Designing a nanobody against tRNA(adenine(34)) deaminase

The target is tRNA(adenine(34)) deaminase, an enzyme that converts adenosine to inosine at the wobble position of tRNA. Its binding site spans helices, strands and loops, mixing aromatic and aliphatic side chains with charged ones.

Target sequence: MDLKDYLENVTIKRSENKRESWDEYFKKIAKIIAERSTCTHRKVGAVIVKDKRILATGYNQPPSGFPHCDEIGCIRDDLGIPSGRNQEICYGLHAEQNALMQAAKFGISTEGATMYVTHKPCSVCARLIINAGIKRVVYIEGYPDPLTDFFFGKCEIEVEGDENR

Starting nanobody: QVQLQESGGGLVQAGGSLRLSCAASGTILRIIDMGWYRQAPGKERELVASILITGSTTYADSVKGRFTISRDNAKNTVYLQMNSLKPEDTAVYYCAVLAFDASHGPFALMYWGQGTQVTVSS

Folding the sequences together gives this model.
Amino acid sequence: MDLKDYLENVTIKRSENKRESWDEYFKKIAKIIAERSTCTHRKVGAVIVKDKRILATGYNQPPSGFPHCDEIGCIRDDLGIPSGRNQEICYGLHAEQNALMQAAKFGISTEGATMYVTHKPCSVCARLIINAGIKRVVYIEGYPDPLTDFFFGKCEIEVEGDENR
Amino acid sequence: QVQLQESGGGLVQAGGSLRLSCAASGTILRIIDMGWYRQAPGKERELVASILITGSTTYADSVKGRFTISRDNAKNTVYLQMNSLKPEDTAVYYCAVLAFDASHGPFALMYWGQGTQVTVSS
């Protein structure tokens, strides 16, 4: 058997088994988690998994104890901030950040884990994900983010997901 | 807090059947995922089967066709019907749920049962 035939067969087999059984299941959980978000613009969910065990979850929301955005109003809307500008002006933490902080709060290691997230991480979250010891990121949708791609590539993070253009 | 109570473990001969049950109680707002894990002596804990609130299920390859997971959302209970049991199925079986819990605010957390022993003799 030549090497080309071997590599094609190995890749196809591995991809099919992995994606059909567990990745699709955990992506569904991330979507369900996202439904809890009260953000009026985008609902994002994240699930951190290792060895098929759910370690932590998160969705984009303000800090614990702070009013939800559907109660107090969205600060971005109230200040008339255009989409895609001044993203730091927001009451909410990202789903990825909240999942990592849940793990920290409860003393759970994320070393070697996979993060399933409904939307492609931004570059800030990408750096946090790397430092949390997460080795694989699976996202459902998102837009190209060259800085995120650069960090994940350089740090050898396995990434799967569909990008919008 | 959420508490899990497993039952239905025991000793059975190879080829036999057991049905495990796990009831969740406490300050439960919503249970997203319910599942069964198992751990044999000297081995890592592994996921056996899981069922979502939507009814979608998934199984480890080693138990497909032999084990069936189901849930009763009104009773907050998950079941594992184990048929055609093999000695390799011998392990402590743990119930686990992913739930939103009133006492922990907006977080969904994993809760674990204490485990029930399943022993399959040759």

Residues are numbered sequentially along each chain, without an antibody numbering scheme. All structures and changes in binding come from computation, not experiment. Each trial mutates the parent sequence, the best design so far, and is compared with it.

Trial 1 changes I to P at position 51, in CDR2, and predicted binding is much weaker. The backbone hydrogen bond from this position to target Y25 disappears, as does that of neighboring binder L52. Proline's ring probably distorts this stretch of backbone. The mutation is dropped.

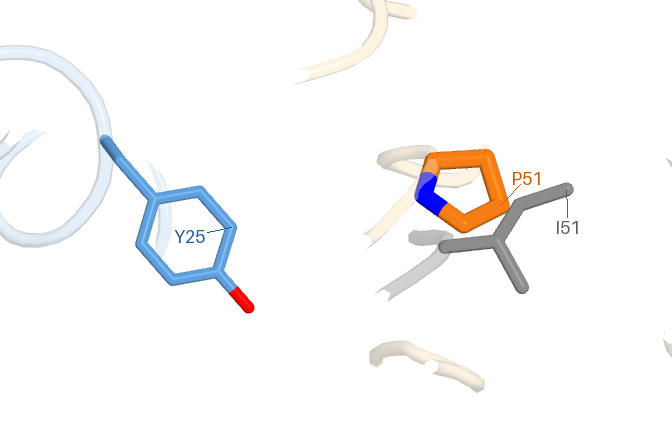
I to P at position 51 near target Y25, with the old side chain gray, the new one orange and target residues blue. Dashes in these pictures mark polar contacts in a single prediction; the text goes by what most predictions agree on, which may be fewer bonds.

Trial 2 changes F to Y at position 100 and P to Q at position 106, both in CDR3. The pair is predicted to be helpful. Position 100 stays against target R36 but leaves I33 and Y59, while position 106 loses its backbone hydrogen bond to Y59 and only grazes Y59 and Q61. These losses do not explain the gain, and neither mutation can be credited alone. Both enter the parent sequence.

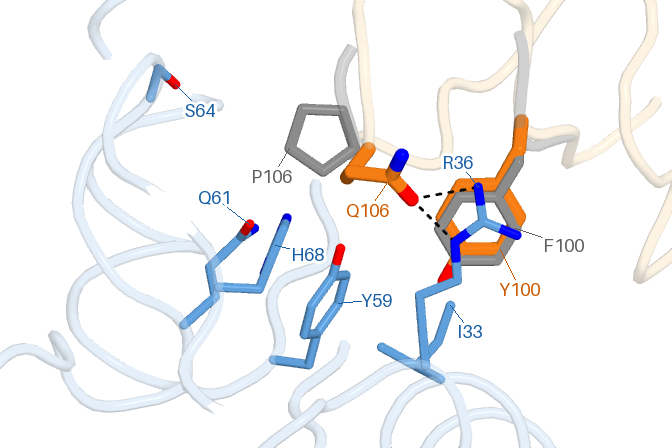
F to Y at position 100 and P to Q at position 106, with target I33, R36, Y59 and Q61.

Trial 3 changes L to V at position 98 and Q to V at position 106, and scores far below the parent sequence. The model finds no reliable binding arrangement. Binder L98, in CDR3, rests on target I54 and T57, which valine may be too short to reach, though either mutation could be responsible. Neither is kept.

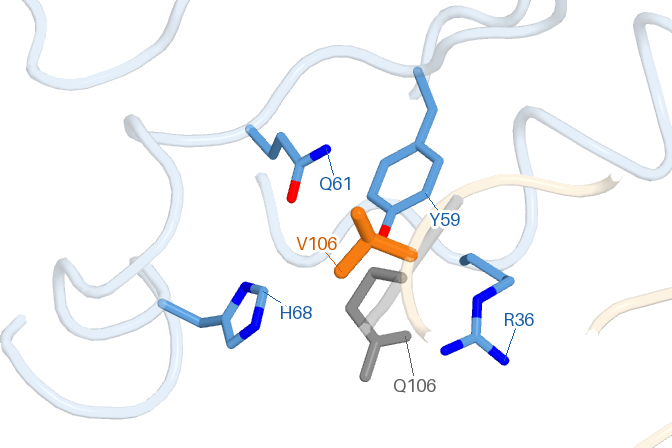
Q to V at position 106, with target R36, Y59 and Q61.

In trial 4, L to V at position 109 in CDR3 sharply decreases predicted affinity. Leucine lies against target Q102 and F106, whereas the variant cannot be placed with confidence. The shorter side chain probably leaves this patch uncovered, and leucine stays.

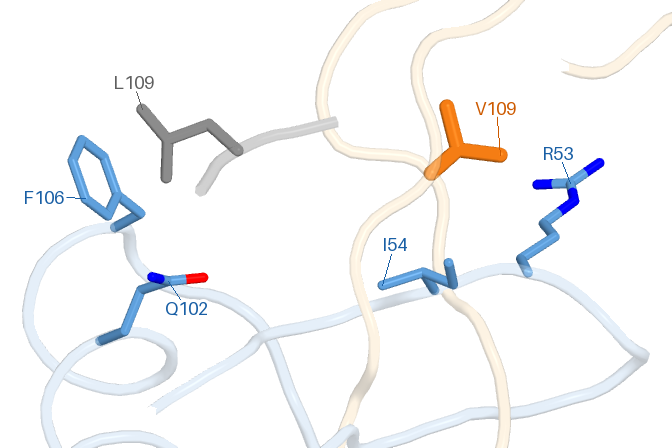
L to V at position 109, overlaid on the parent's pose, with target Q102 and F106.

Trial 5, L to R at position 98, is predicted to be very harmful. No dependable complex emerges. Arginine would put a long, charged side chain where leucine meets target I54 and T57, and burying that charge is likely costly. It is discarded.

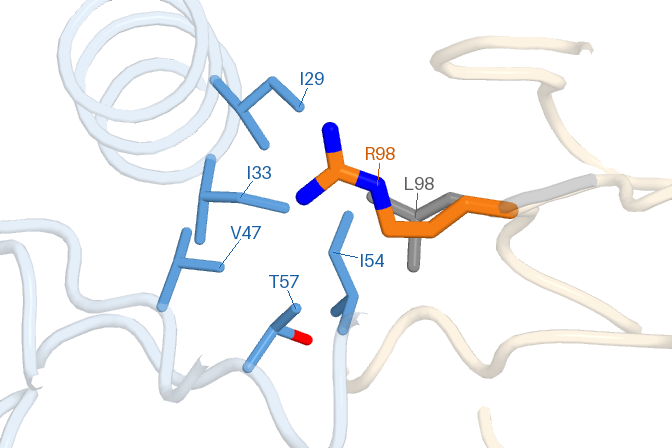
L to R at position 98, overlaid on the parent's pose, with target I29, I33, I54 and T57.

Trial 6 changes L to F at position 52 and S to I at position 56, both in CDR2. By the model, this variant is far less likely to bind, and its placement is uncertain. Binder L52 normally nestles against target Y25, K28 and I29, with S56 at the fringe. Added bulk at either position may crowd this helix. Both are dropped.

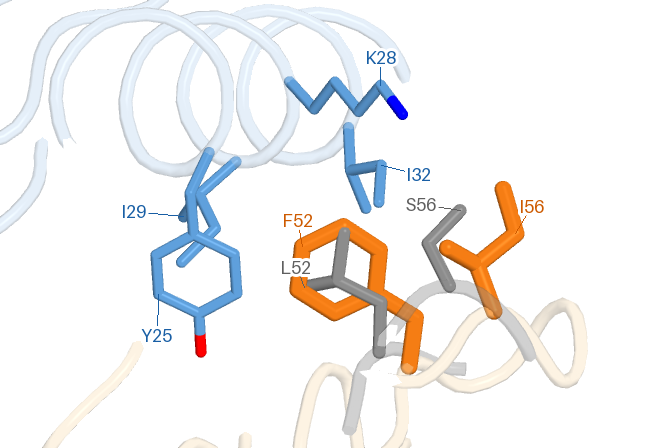
L to F at position 52 and S to I at position 56, with target Y25, K28, I29 and I32.

With Y to K at position 100 in trial 7, predicted binding is much weaker. Tyrosine lies against target R36, but the lysine variant has no convincing docked structure. Trading an aromatic ring for a positive charge beside arginine plausibly causes repulsion. Tyrosine remains.

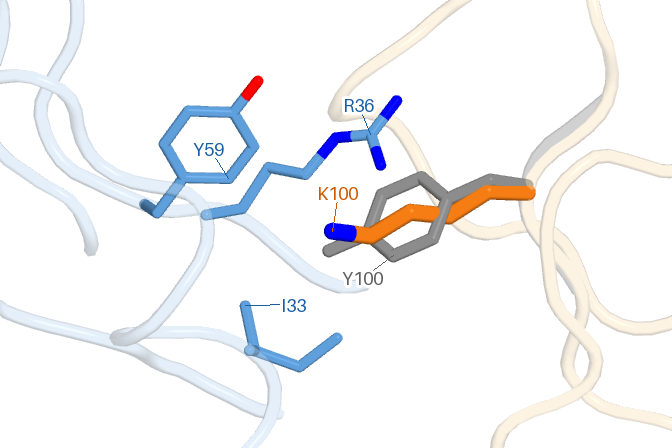
Y to K at position 100, overlaid on the parent's pose, with target I33, R36 and Y59.

Trial 8 changes L to F at position 109, and predicted affinity increases. Phenylalanine keeps the contacts with target Q102 and F106, and its ring probably covers them more fully. Binder F107 now also reaches target F106 and binder M110 reaches R53, although A108 loses some packing against T57. This becomes the parent sequence.

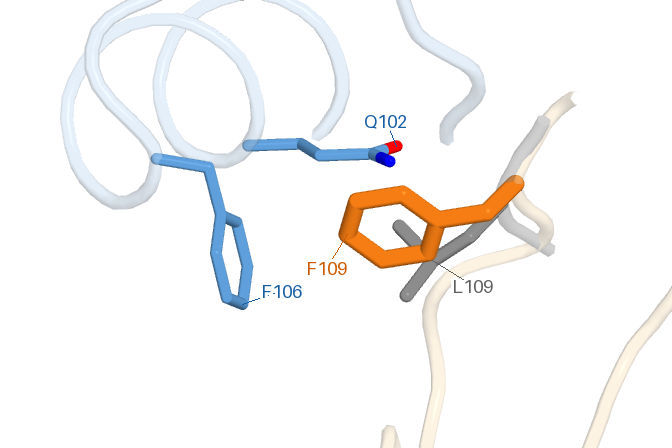
L to F at position 109, with target Q102 and F106.

Trial 9 changes L to S at position 52 and F to Q at position 107, and scores far below the parent sequence. The model cannot settle on a complex. Binder L52 covers target Y25, K28, I29 and I32, while F107 in CDR3 covers Q102 and F106. Polar replacements presumably sacrifice hydrophobic packing, but their effects cannot be separated. Neither is retained.

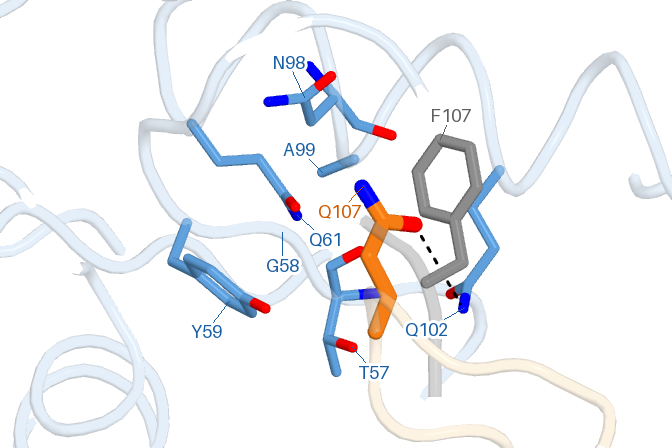
F to Q at position 107, with target T57, Y59, N98 and Q102.

Trial 10, H to S at position 104 and Q to F at position 106, is predicted to be harmless but no improvement. Serine gives up histidine's contact with target F106. In the current parent sequence, binder Q106 hydrogen bonds to target Q61 and S64; phenylalanine instead leans on Q61, P63 and S64. New packing may offset the losses. The parent sequence stands.

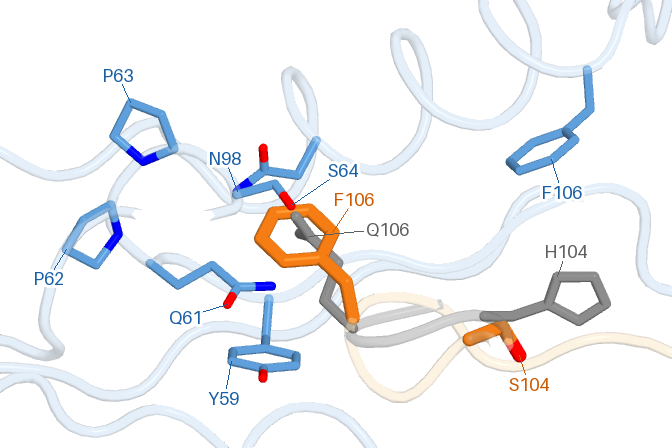
H to S at position 104 and Q to F at position 106, with target Q61, P63, S64 and F106.

Trial 11 makes L to F at position 52 alone, and predicted affinity decreases greatly. The ring touches the same target residues as leucine, but binder S56 loses a hydrogen bond to K28 and binder L98 leaves T57. The extra bulk may shift the nanobody, which could also account for trial 6. Leucine is retained.

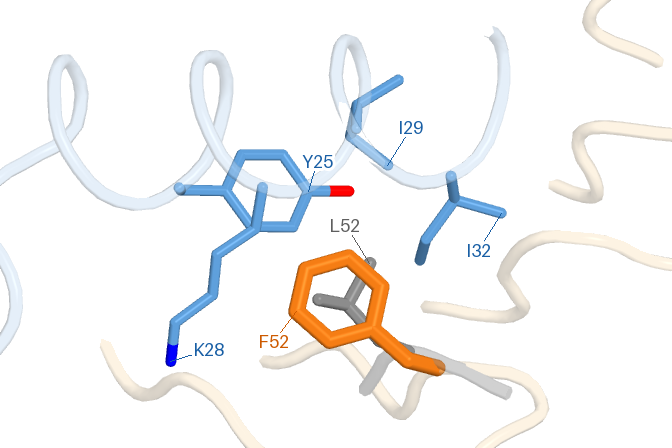
L to F at position 52, with target Y25, K28, I29 and I32.

In trial 12, F to Y at position 109 is predicted to be strongly harmful. Tyrosine still meets target Q102 and F106, but the contacts gained in trial 8 vanish, and binder L98 loses T57. The added hydroxyl may not fit, or may lack a partner. Phenylalanine stays.

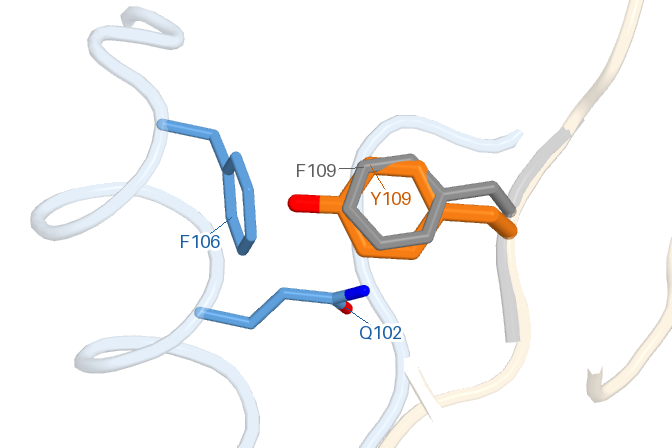
F to Y at position 109, with target Q102 and F106.

Trial 13 changes Y to V at position 59 in CDR2 and A to K at position 108 in CDR3. The variant is far less likely to bind, by the model, which cannot position it reliably. Binder Y59 only brushes target W22, whereas the A108 backbone hydrogen bonds to T57 and Q102. Lysine may not fit so close to the target, though valine could also contribute. Both are discarded.

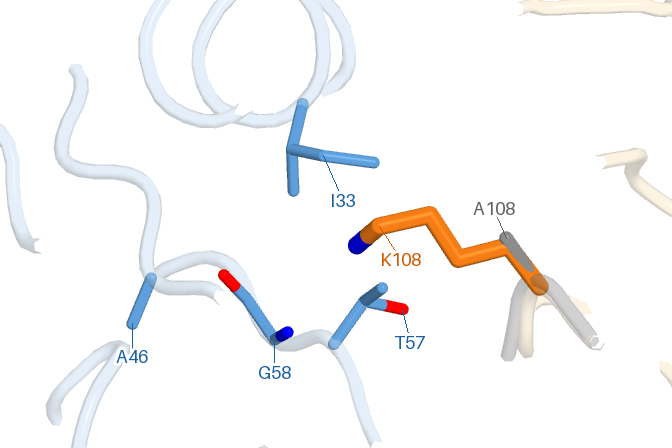
A to K at position 108, overlaid on the parent's pose, with target I33, A46, T57 and G58.

Trial 14 changes T to N at position 58 in CDR2, and predicted binding is stronger. Asparagine lies against target W22 and Y25, as threonine did. Binder S50 gains contact with W22, L52 gains a backbone hydrogen bond to Y25, and A108 regains packing against T57, while M110 leaves R53. The unbranched beta carbon may let CDR2 settle closer. The mutation joins the parent sequence.

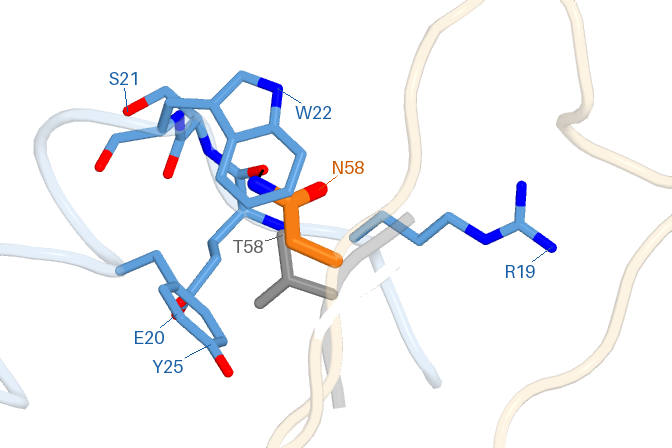
T to N at position 58, with target E20, S21, W22 and Y25.

Trial 15, S to I at position 50 in CDR2, scores far below the parent sequence. Isoleucine still touches target W22 and Y25, but binder D33 loses its packing against Y25 and I29, and L98 leaves T57. The larger side chain probably wedges the surfaces apart. Serine stays.

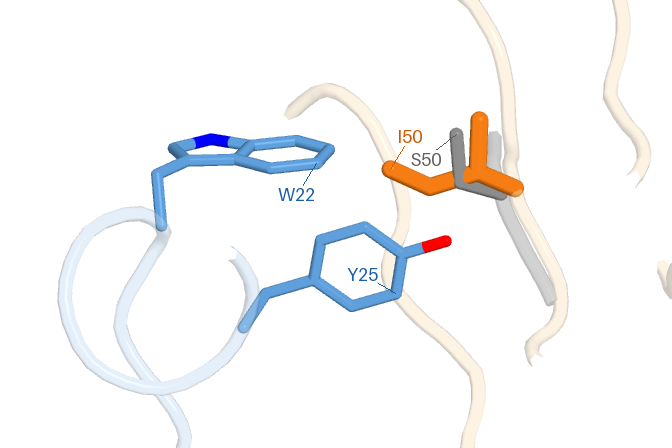
S to I at position 50, with target W22 and Y25.

The best design comes from trial 14 and carries N58, Y100, Q106 and F109. It scores far above the starting nanobody, and its interface is predicted with confidence.

Final nanobody: QVQLQESGGGLVQAGGSLRLSCAASGTILRIIDMGWYRQAPGKERELVASILITGSTNYADSVKGRFTISRDNAKNTVYLQMNSLKPEDTAVYYCAVLAYDASHGQFAFMYWGQGTQVTVSS

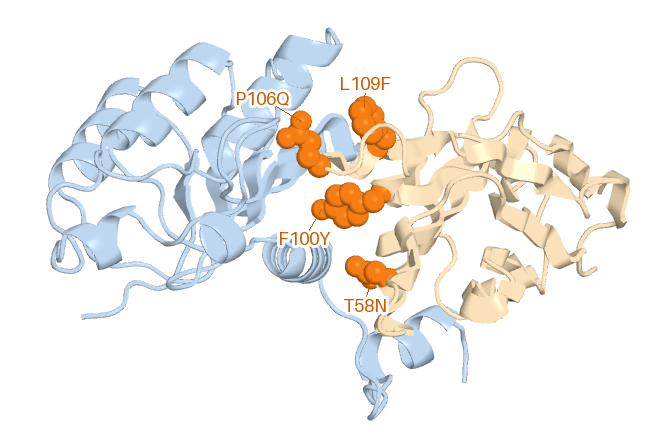
The final complex, with the target pale blue, the binder pale orange and the side chains that differ from the start as orange spheres.

The predictions favor a close fit around target W22 and Y25: a small serine at binder position 50, an undistorted backbone at 51, leucine at 52 and asparagine at 58. In CDR3 they favor leucine at 98 against target I54 and T57, an aromatic residue at 100 beside R36, and phenylalanine at 109 against Q102 and F106. Binder F107 and A108 also carry the interface, though neither is mutated alone, while positions 104 and 106 appear more tolerant. Untested but persistent contacts include the salt bridge from binder R30 to target E35 and the hydrogen bond from binder D33 to target Y25.

The predictions argue against extra bulk at 50 or 52, proline at 51, positive charge at 98 or 100, and valine or tyrosine at 109. Touching the same target residues is not enough if a new side chain disturbs its neighbors' contacts.